# Mutating a minibinder against a TfoX C-terminal domain-containing protein

Our target is a TfoX C-terminal domain-containing protein from Pseudomonadota.

Target sequence: MTASPPEDPPLRALPNLGPASERMLHAAGICTPAALRALGAVPAFVAVRQVGQQPSLNLLWALEGALSGRDWKAVALHERTALLMQLEDLSTRNFPWVYK

Starting minibinder: MEDEFENITPEEEGEIDILLLRQAIKVDIGILIGLLRRARRGDEEARELARRVLRYIIMDMIKLELLLERGGKAVTPEELREYMEENYPEFFRQ

Modelled complex:
């Protein structure tokens, strides 16, 4: 039990996120909700992939939802293509499932 | 079990993926129709966006096919890539 509470909640306490998501974010050097918010969902997802984690796209919906206050399933329903386009535009590598 | 995505089984995740993917495709088709109407009027930005939206619709439909063939189990991006390379090679090289 800590002697004082953190100013921000841990990443795992954000909507959609939990211990496994937190572990992946920590591995990418994203350690706080403030750091996640400053980076944004798509860059955070890319960073997680770049350090050798293998997240599903559901992590991308979860990250966006955590930042925007929406359930990850609602993000997947309404923002899927917009987020995938951002991922494509940010990526410096060809994703095999992404086409011109 | 909590409502976070990380506490669902691969079978539950796949079932959720199928449901959400079908709905997302329907949303995107509506978007595509609107973009095509704008493109017909000469809006070149809408034409390019329509091409991108269409590619994502097709990719989502292929993912849906793979999910159904796997009995609803979740599909990783790598598995989707391999499936597309084998079954839809025209989308592999860009």
């Amino acid at each position: 039990m800590t002697a004082s509470p953190p100013e921000d909640p841990p990443l795992r306490a954000l909507p959609n996120l939990g211990p496994a998501s937190e572990r992946m974010l920590h591995a990418a050097g994203i350690c706080t909700p403030a750091a996640l918010r400053a980076l944004g969902a798509v860059p955070a997802f890319v960073a997680v992939r770049q350090v050798g984690q293998q997240p599903s796209l559901n992590l991308l919906w979860a990250l966006e939802g955590a930042l925007s206050g929406r359930d990850w399933k609602a993000v997947a329903l309404h923002e899927r293509t917009a987020l995938l386009m951002q991922l494509e535009d940010l990526s410096t590598r060809n994703f095999p499932w992404v086409y011109k | 079990m909590e409502d976070e995505f990380e506490n669902i089984t691969p079978e539950e995740e796949g079932e959720i993926d199928i449901l959400l993917l079908r709905q997302a495709i329907k949303v995107d088709i509506g978007i595509l129709i609107g973009l095509l109407r704008r493109a017909r009027r000469g809006d070149e930005e809408a034409r390019e966006l329509a091409r991108r939206v269409l590619r994502y619709i097709i990719m989502d439909m292929i993912k849906l096919e793979l999910l159904l063939e796997r009995g609803g189990k979740a599909v990783t991006p790598e598995e989707l890539r391999e499936y597309m390379e084998e079954n839809y090679p025209e989308f592999f090289r860009q």

Every structure and effect on binding here is a computed prediction, presumably a reasonable guess, and none has been measured.

## Glu13 to Ile and Val53 to Ala

With the starting design as our template, we mutate Glu13 to Ile and Val53 to Ala. What this pair does to predicted binding is reduce it.

In the binder's first helix, Glu13 hydrogen-bonds to target Asn58, while Val53 in the second helix only grazes target Met85. Isoleucine's side chain cannot make that bond, which may matter. But the variant cannot be placed reliably on the target, and we cannot separate the two mutations. We keep the template.

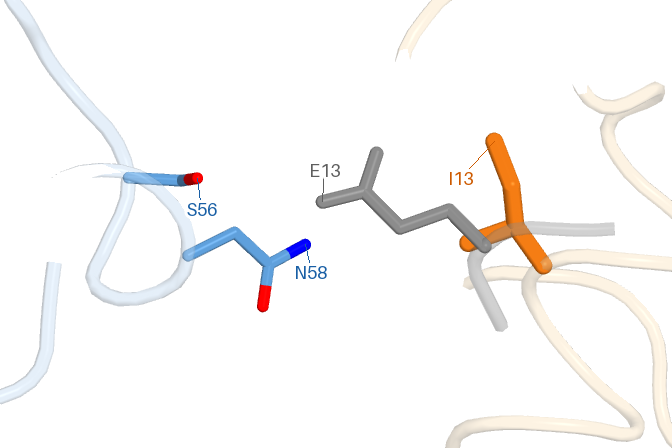
Binder Glu13 to Ile near target Ser56 and Asn58, with the old side chain gray, the new one orange and the target's residues blue. Dashes in these pictures mark polar contacts in a single prediction; only those that persist from model to model count as bonds in the text.

## Met84 to Val

Next we evaluate Met84 to Val, which neither helps nor hurts predicted binding. This position in the binder's third helix makes no lasting contact with the target as either residue. Elsewhere, binder Phe91 comes away from target Tyr99 at no apparent cost. The template stays as it is.

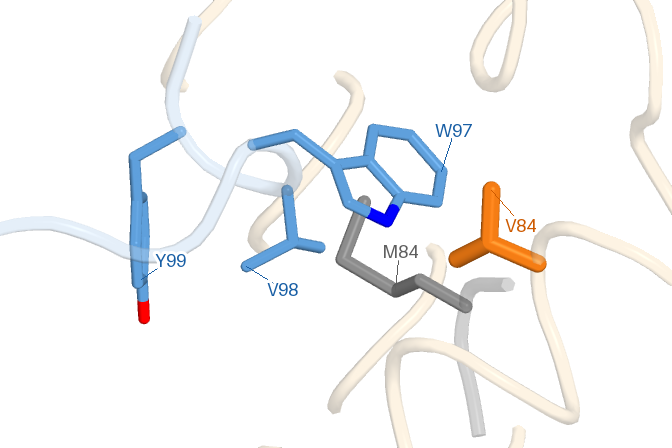
Binder Met84 to Val, with target Trp97, Val98 and Tyr99.

## Ala24 to Phe

In the Ala24 to Phe variant, the modelled interaction with the target is preserved. The alanine, in the first helix, hardly reaches target Ala76, Leu77 and Arg80, whereas the larger ring rests against Leu77 and Arg80.

The binder also shifts. Its Asp28 gains a salt bridge to target Arg80, and its Phe92 meets target Trp97. Meanwhile its Phe5 leaves target Leu59 and Ala62, and its Glu6 loses a hydrogen bond to the backbone of target Gly18. Gains and losses plausibly cancel, and we keep alanine.

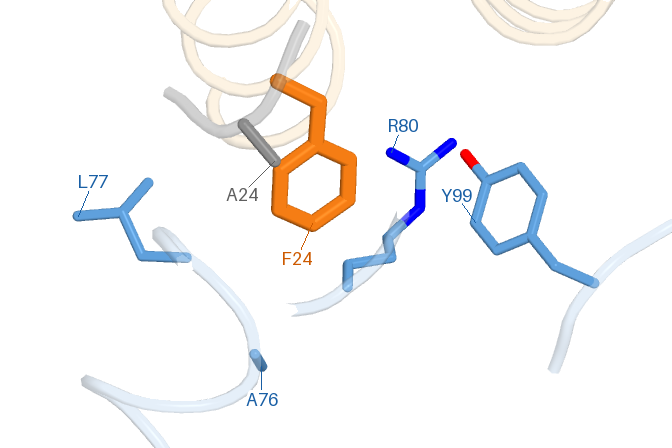
Binder Ala24 to Phe, with target Ala76, Leu77, Arg80 and Tyr99.

## Phe5 to Tyr

What does Phe5 to Tyr do to predicted binding? Essentially nothing. From the binder's N-terminal loop, Phe5 nestles against target Asn58, Leu59, Ala62 and Trp72. Tyrosine keeps these contacts, and its hydroxyl adds a hydrogen bond to target Ser21. Farther off, binder Leu80 replaces Arg55 and Phe91 against target Tyr99. The new bond may simply repay the cost of taking the hydroxyl out of water. Phenylalanine stays.

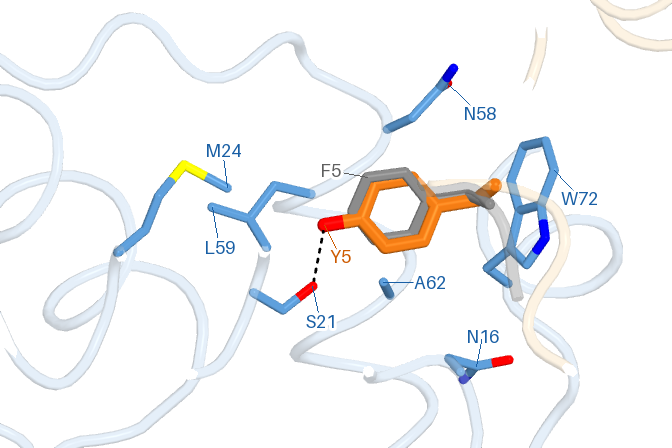
Binder Phe5 to Tyr, with target residues including Ser21, Asn58, Leu59, Ala62 and Trp72.

## Arg52 to Asn

We now evaluate Arg52 to Asn, which hurts predicted binding badly. From the second helix, Arg52 lies against target Met85, hydrogen-bonds to its backbone, and forms salt bridges with target Glu88 and Asp89. The variant has no dependable bound structure, but a short, neutral asparagine presumably lacks the reach and charge this acidic patch calls for. We keep arginine.

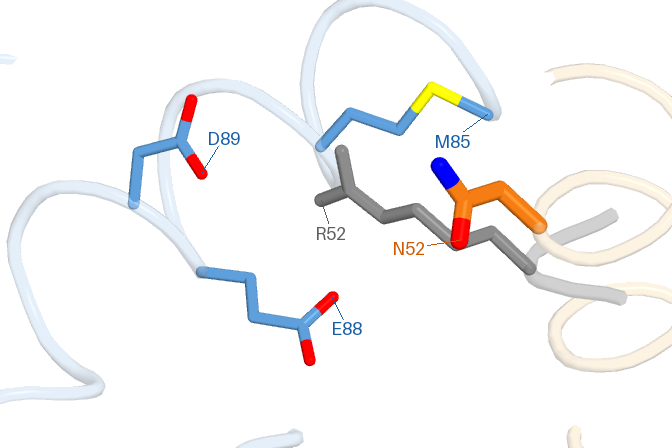
Binder Arg52 to Asn, with target Met85, Glu88 and Asp89.

## Arg55 to Glu

In the Arg55 to Glu variant, the computed interaction holds about steady. One helical turn from binder Arg52, Arg55 forms a salt bridge with target Glu88, leans on target Tyr99 and bonds to its backbone. Glutamate makes no persistent contact, and binder Phe91 also leaves Tyr99.

So two arginines can share a partner and differ greatly in apparent importance, perhaps because Arg52 still pairs with target Glu88 when Arg55 is gone. The template is unchanged.

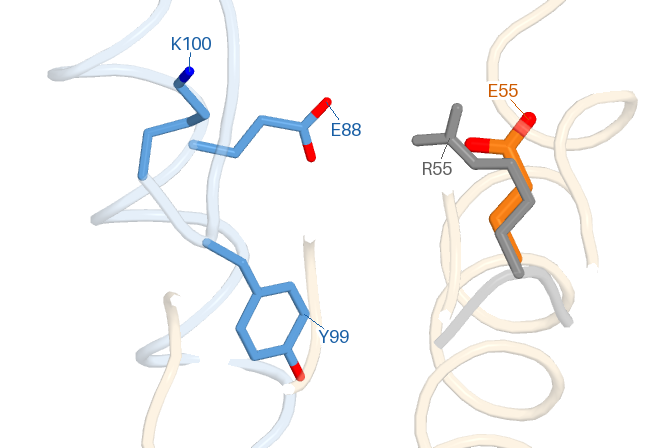
Binder Arg55 to Glu, with target Glu88, Tyr99 and Lys100.

## Leu20 to Thr

What Leu20 to Thr does to predicted binding is improve it greatly. Leucine, in the first helix, rests on target Lys73. Threonine sits against target Ala76 instead, and the binder repositions. Binder Asp28 gains packing against target Thr81, binder Asp60 loses its packing against target Arg80, and binder Arg55 and Phe91 no longer lean on target Tyr99.

These contacts alone don't explain so large a gain. Possibly the smaller side chain lets the helix settle into a better position. This variant becomes the template.

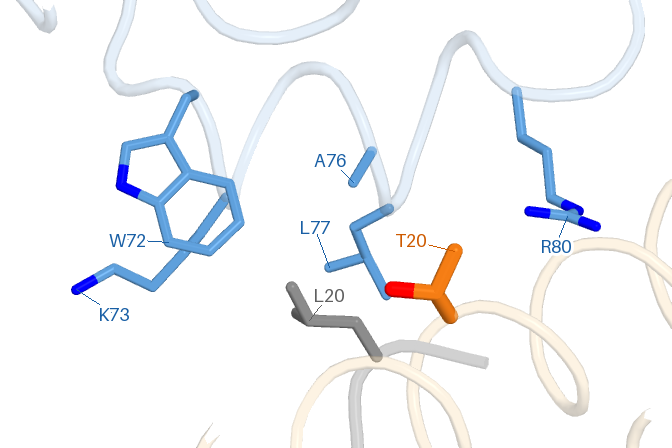
Binder Leu20 to Thr, with target Trp72, Lys73, Ala76, Leu77 and Arg80.

## Asp28 to Ser and Tyr56 to Ile

This round combines Asp28 to Ser with Tyr56 to Ile, and together they hurt modelled binding. In the first helix, serine keeps the aspartate's hydrogen bond to target Thr81 but loses the packing.

In the second helix, binder Tyr56 lies across target Thr81, Leu84 and Met85, and hydrogen-bonds to Glu88 and the Leu84 backbone. Isoleucine touches target Thr81, Leu84 and Phe95, and binder Val53 picks up Met85, but the tyrosine's hydrogen bonds are gone. That is a plausible cause, though this round isolates neither mutation. We carry neither forward.

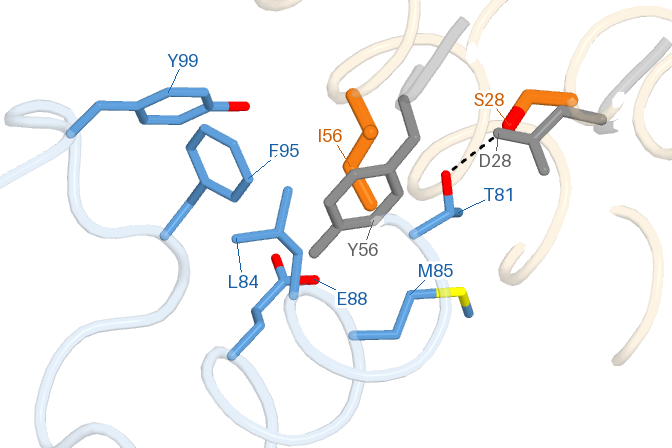
Binder Tyr56 to Ile and Asp28 to Ser, with target residues including Thr81, Leu84, Met85, Glu88 and Phe95.

## Glu13 to Gln

In the Glu13 to Gln variant, the predicted interaction is strengthened. Both side chains hydrogen-bond from the first helix to target Asn58, so the contacts offer no explanation. A neutral amide may be cheaper than a carboxylate to withdraw from water, while still offering the bond that isoleucine cannot. Gln13 joins Thr20 in the template.

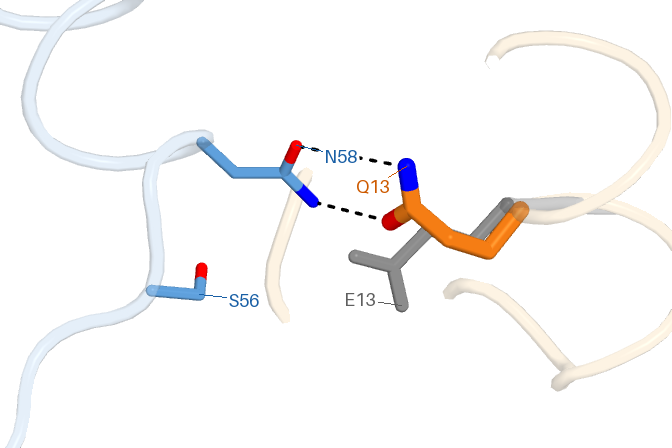
Binder Glu13 to Gln, with target Ser56 and Asn58.

## Ile8 to Leu

Mutating Ile8 to Leu does essentially nothing to expected binding. Either isomer lays a hydrophobic side chain from the binder's loop against target Trp72, which probably explains the tie. Binder Glu4 gains a hydrogen bond to that tryptophan and a salt bridge to target Lys73, while binder Thr20 trades target Leu77 for Arg80. We stay with isoleucine.

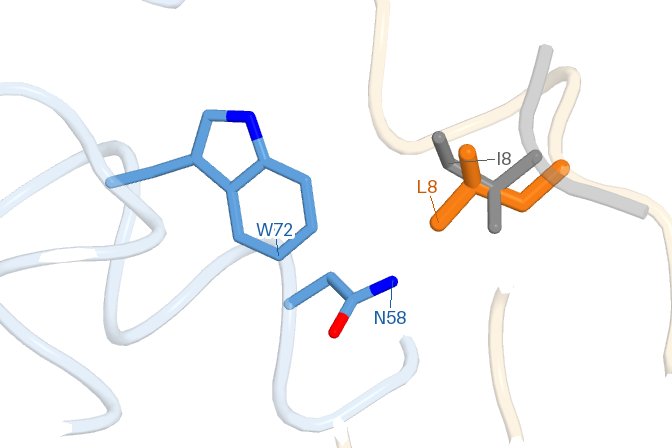
Binder Ile8 to Leu, with target Asn58 and Trp72.

## Ile16 to Leu

We evaluate Ile16 to Leu, which leaves computed binding neither better nor worse. Both residues reach from the first helix to target Trp72 and Lys73, suggesting that nonpolar bulk matters more here than branching. New contacts from binder Phe5 to target Ser21 and from binder Met59 to target Tyr99 bring no clear benefit. The template keeps Ile16.

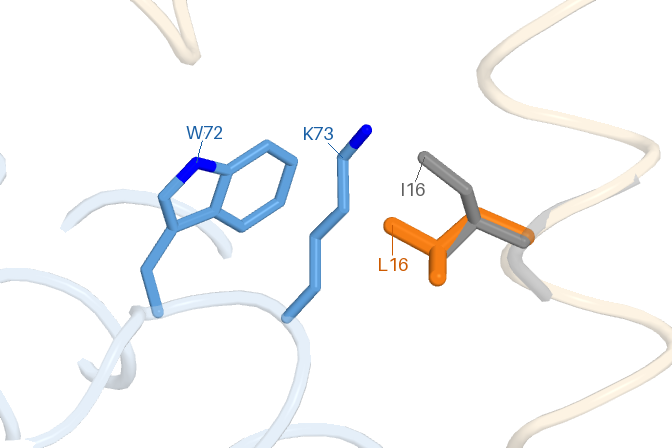
Binder Ile16 to Leu, with target Trp72 and Lys73.

## Phe5 to Glu

In the Phe5 to Glu variant, the modelled interaction is greatly weakened. We lose the loop's ring against target Asn58, Leu59, Ala62 and Trp72, and no trustworthy bound arrangement emerges. A reasonable inference is that this largely nonpolar patch accommodates a negative charge poorly. The mutation is dropped.

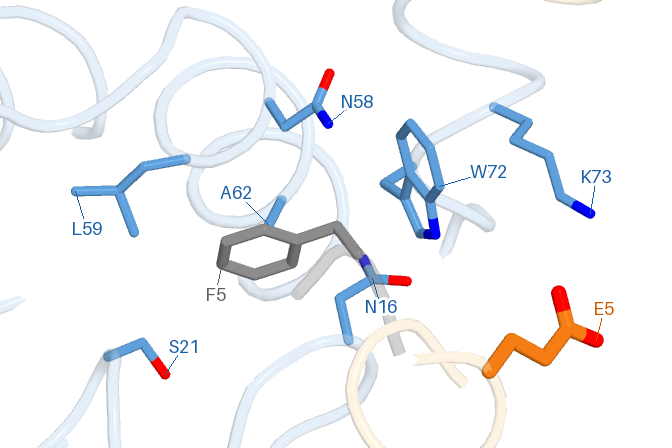
Binder Phe5 to Glu, laid onto the template's pose, with target residues including Asn58, Leu59, Ala62 and Trp72.

## Phe5 to Asn

And what does Phe5 to Asn do? Predicted binding is essentially unchanged. Asparagine gives up target Leu59 but still fits against Asn58, Ala62 and Trp72. It also hydrogen-bonds to the backbone of target Asn16, and its own backbone bonds to target Asn58.

So a ring appears optional when a neutral residue compensates with hydrogen bonds, which points to charge as glutamate's likely problem. We retain Phe5.

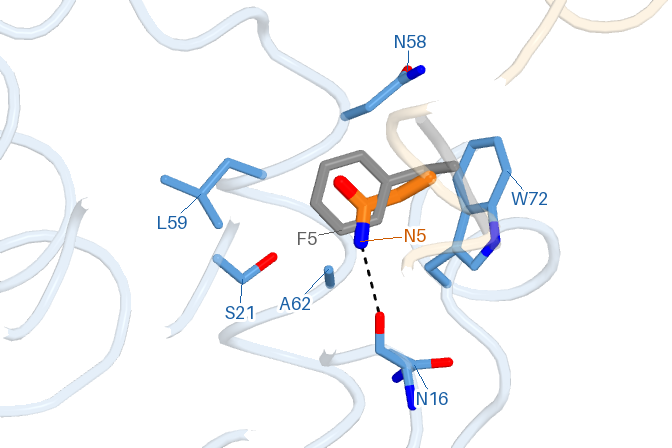
Binder Phe5 to Asn, with target residues including Asn16, Asn58, Ala62 and Trp72.

## Asp3 to Thr

Next comes Asp3 to Thr, which neither helps nor harms modelled binding. In the template, this loop aspartate lies against target Gly18 and Ala20, and hydrogen-bonds to their backbones and to both the backbone and side chain of Ser21. Threonine has no stable hold there. However, binder Glu6, which occupies this site in the starting design, regains bonds to target Ser21 and may cover the loss. The template is unchanged.

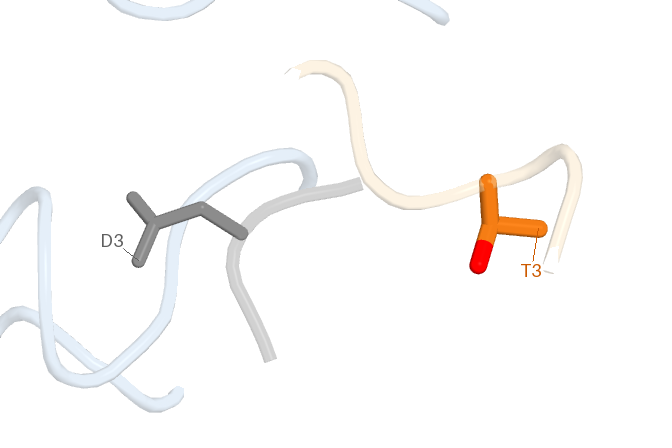
Binder Asp3 to Thr, with the old binder laid onto the new pose and no target residue near enough to draw.

## Ile16 to Glu and Arg52 to Tyr

With Ile16 to Glu and Arg52 to Tyr together, the predicted interaction is much weaker. The variant's placement is uncertain, so we reason from the template. Glutamate puts a charge where isoleucine covers target Trp72 and Lys73, and tyrosine cannot reproduce arginine's salt bridges to target Glu88 and Asp89. The latter echoes Arg52 to Asn, but either mutation could be responsible. We adopt neither.

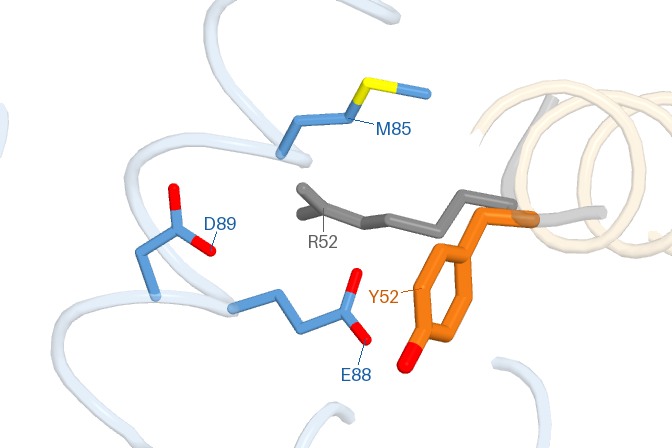
Binder Arg52 to Tyr, laid onto the template's pose, with target Met85, Glu88 and Asp89.

## Asp3 to Glu and Leu19 to Lys

What Asp3 to Glu and Leu19 to Lys jointly do to computed binding is improve it. The longer glutamate keeps the loop's contacts with target Gly18, Ala20 and Ser21, and also reaches Leu17. Position 19, in the first helix, only brushes target Leu77 before and after.

Binder Glu4 now rests on target Trp72, hydrogen-bonds to it and forms a salt bridge with target Lys73, while binder Thr20 loses Leu77. A better-seated loop is a tempting explanation, but we cannot credit either mutation alone. Both enter the template.

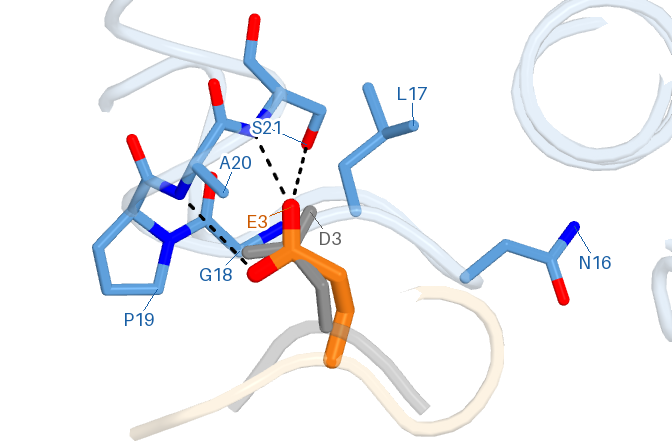
Binder Asp3 to Glu, with target residues Asn16 through Ser21.

## Tyr56 to Gln

We evaluate Tyr56 to Gln, which hurts predicted binding. Of the tyrosine's contacts from the second helix, glutamine keeps only target Thr81, losing the packing on Leu84 and Met85 and the bonds to Glu88 and the Leu84 backbone. Binder Glu4 and Glu6 also stop resting on target Trp72 and Ala20, respectively. Together with the isoleucine round, this suggests the site prefers a broad ring with a polar tip. Tyrosine stays.

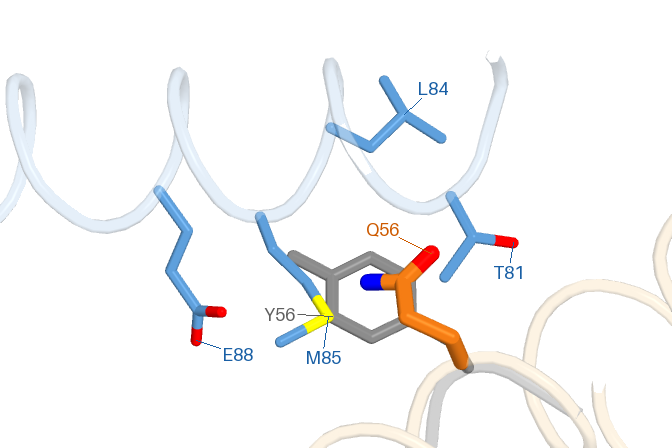
Binder Tyr56 to Gln, with target Thr81, Leu84, Met85 and Glu88.

## What this target wants from a binder

The best design in the series carries Asp3 to Glu, Glu13 to Gln, Leu19 to Lys and Leu20 to Thr. It is predicted to bind far better than the start, with a confidently modelled interface.

Its sequence: MEEEFENITPEEQGEIDIKTLRQAIKVDIGILIGLLRRARRGDEEARELARRVLRYIIMDMIKLELLLERGGKAVTPEELREYMEENYPEFFRQ

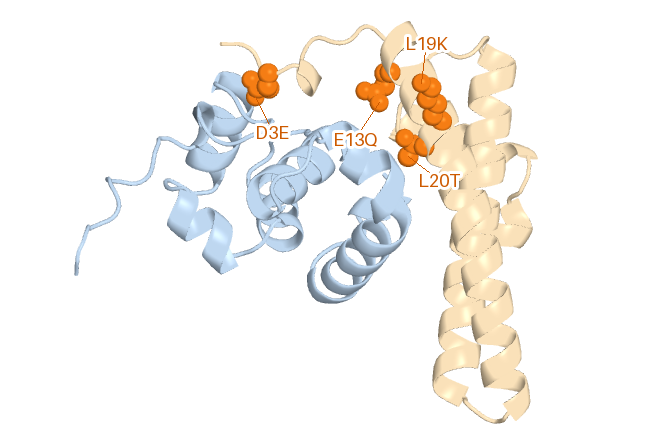
The whole final complex, with the target pale blue, the binder pale orange and side chains that differ from the start as orange spheres.

On the binder's second helix, the predictions favor arginine at 52 for target Glu88 and Asp89, and tyrosine at 56 across target Thr81, Leu84 and Met85. On the first helix, they favor a neutral amide at 13 for target Asn58, an aliphatic side chain at 16 for target Trp72 and Lys73, and threonine over the bulkier leucine at 20, beside target Ala76. In the loop, they favor an acidic residue, here Glu3, for target Gly18 through Ser21, and a ring or a small neutral amide at 5.

They argue against a negative charge at binder position 5 and against replacing Arg52 or Tyr56. And as Phe24 and Tyr5 show us, giving the binder an extra contact need not improve its predicted binding.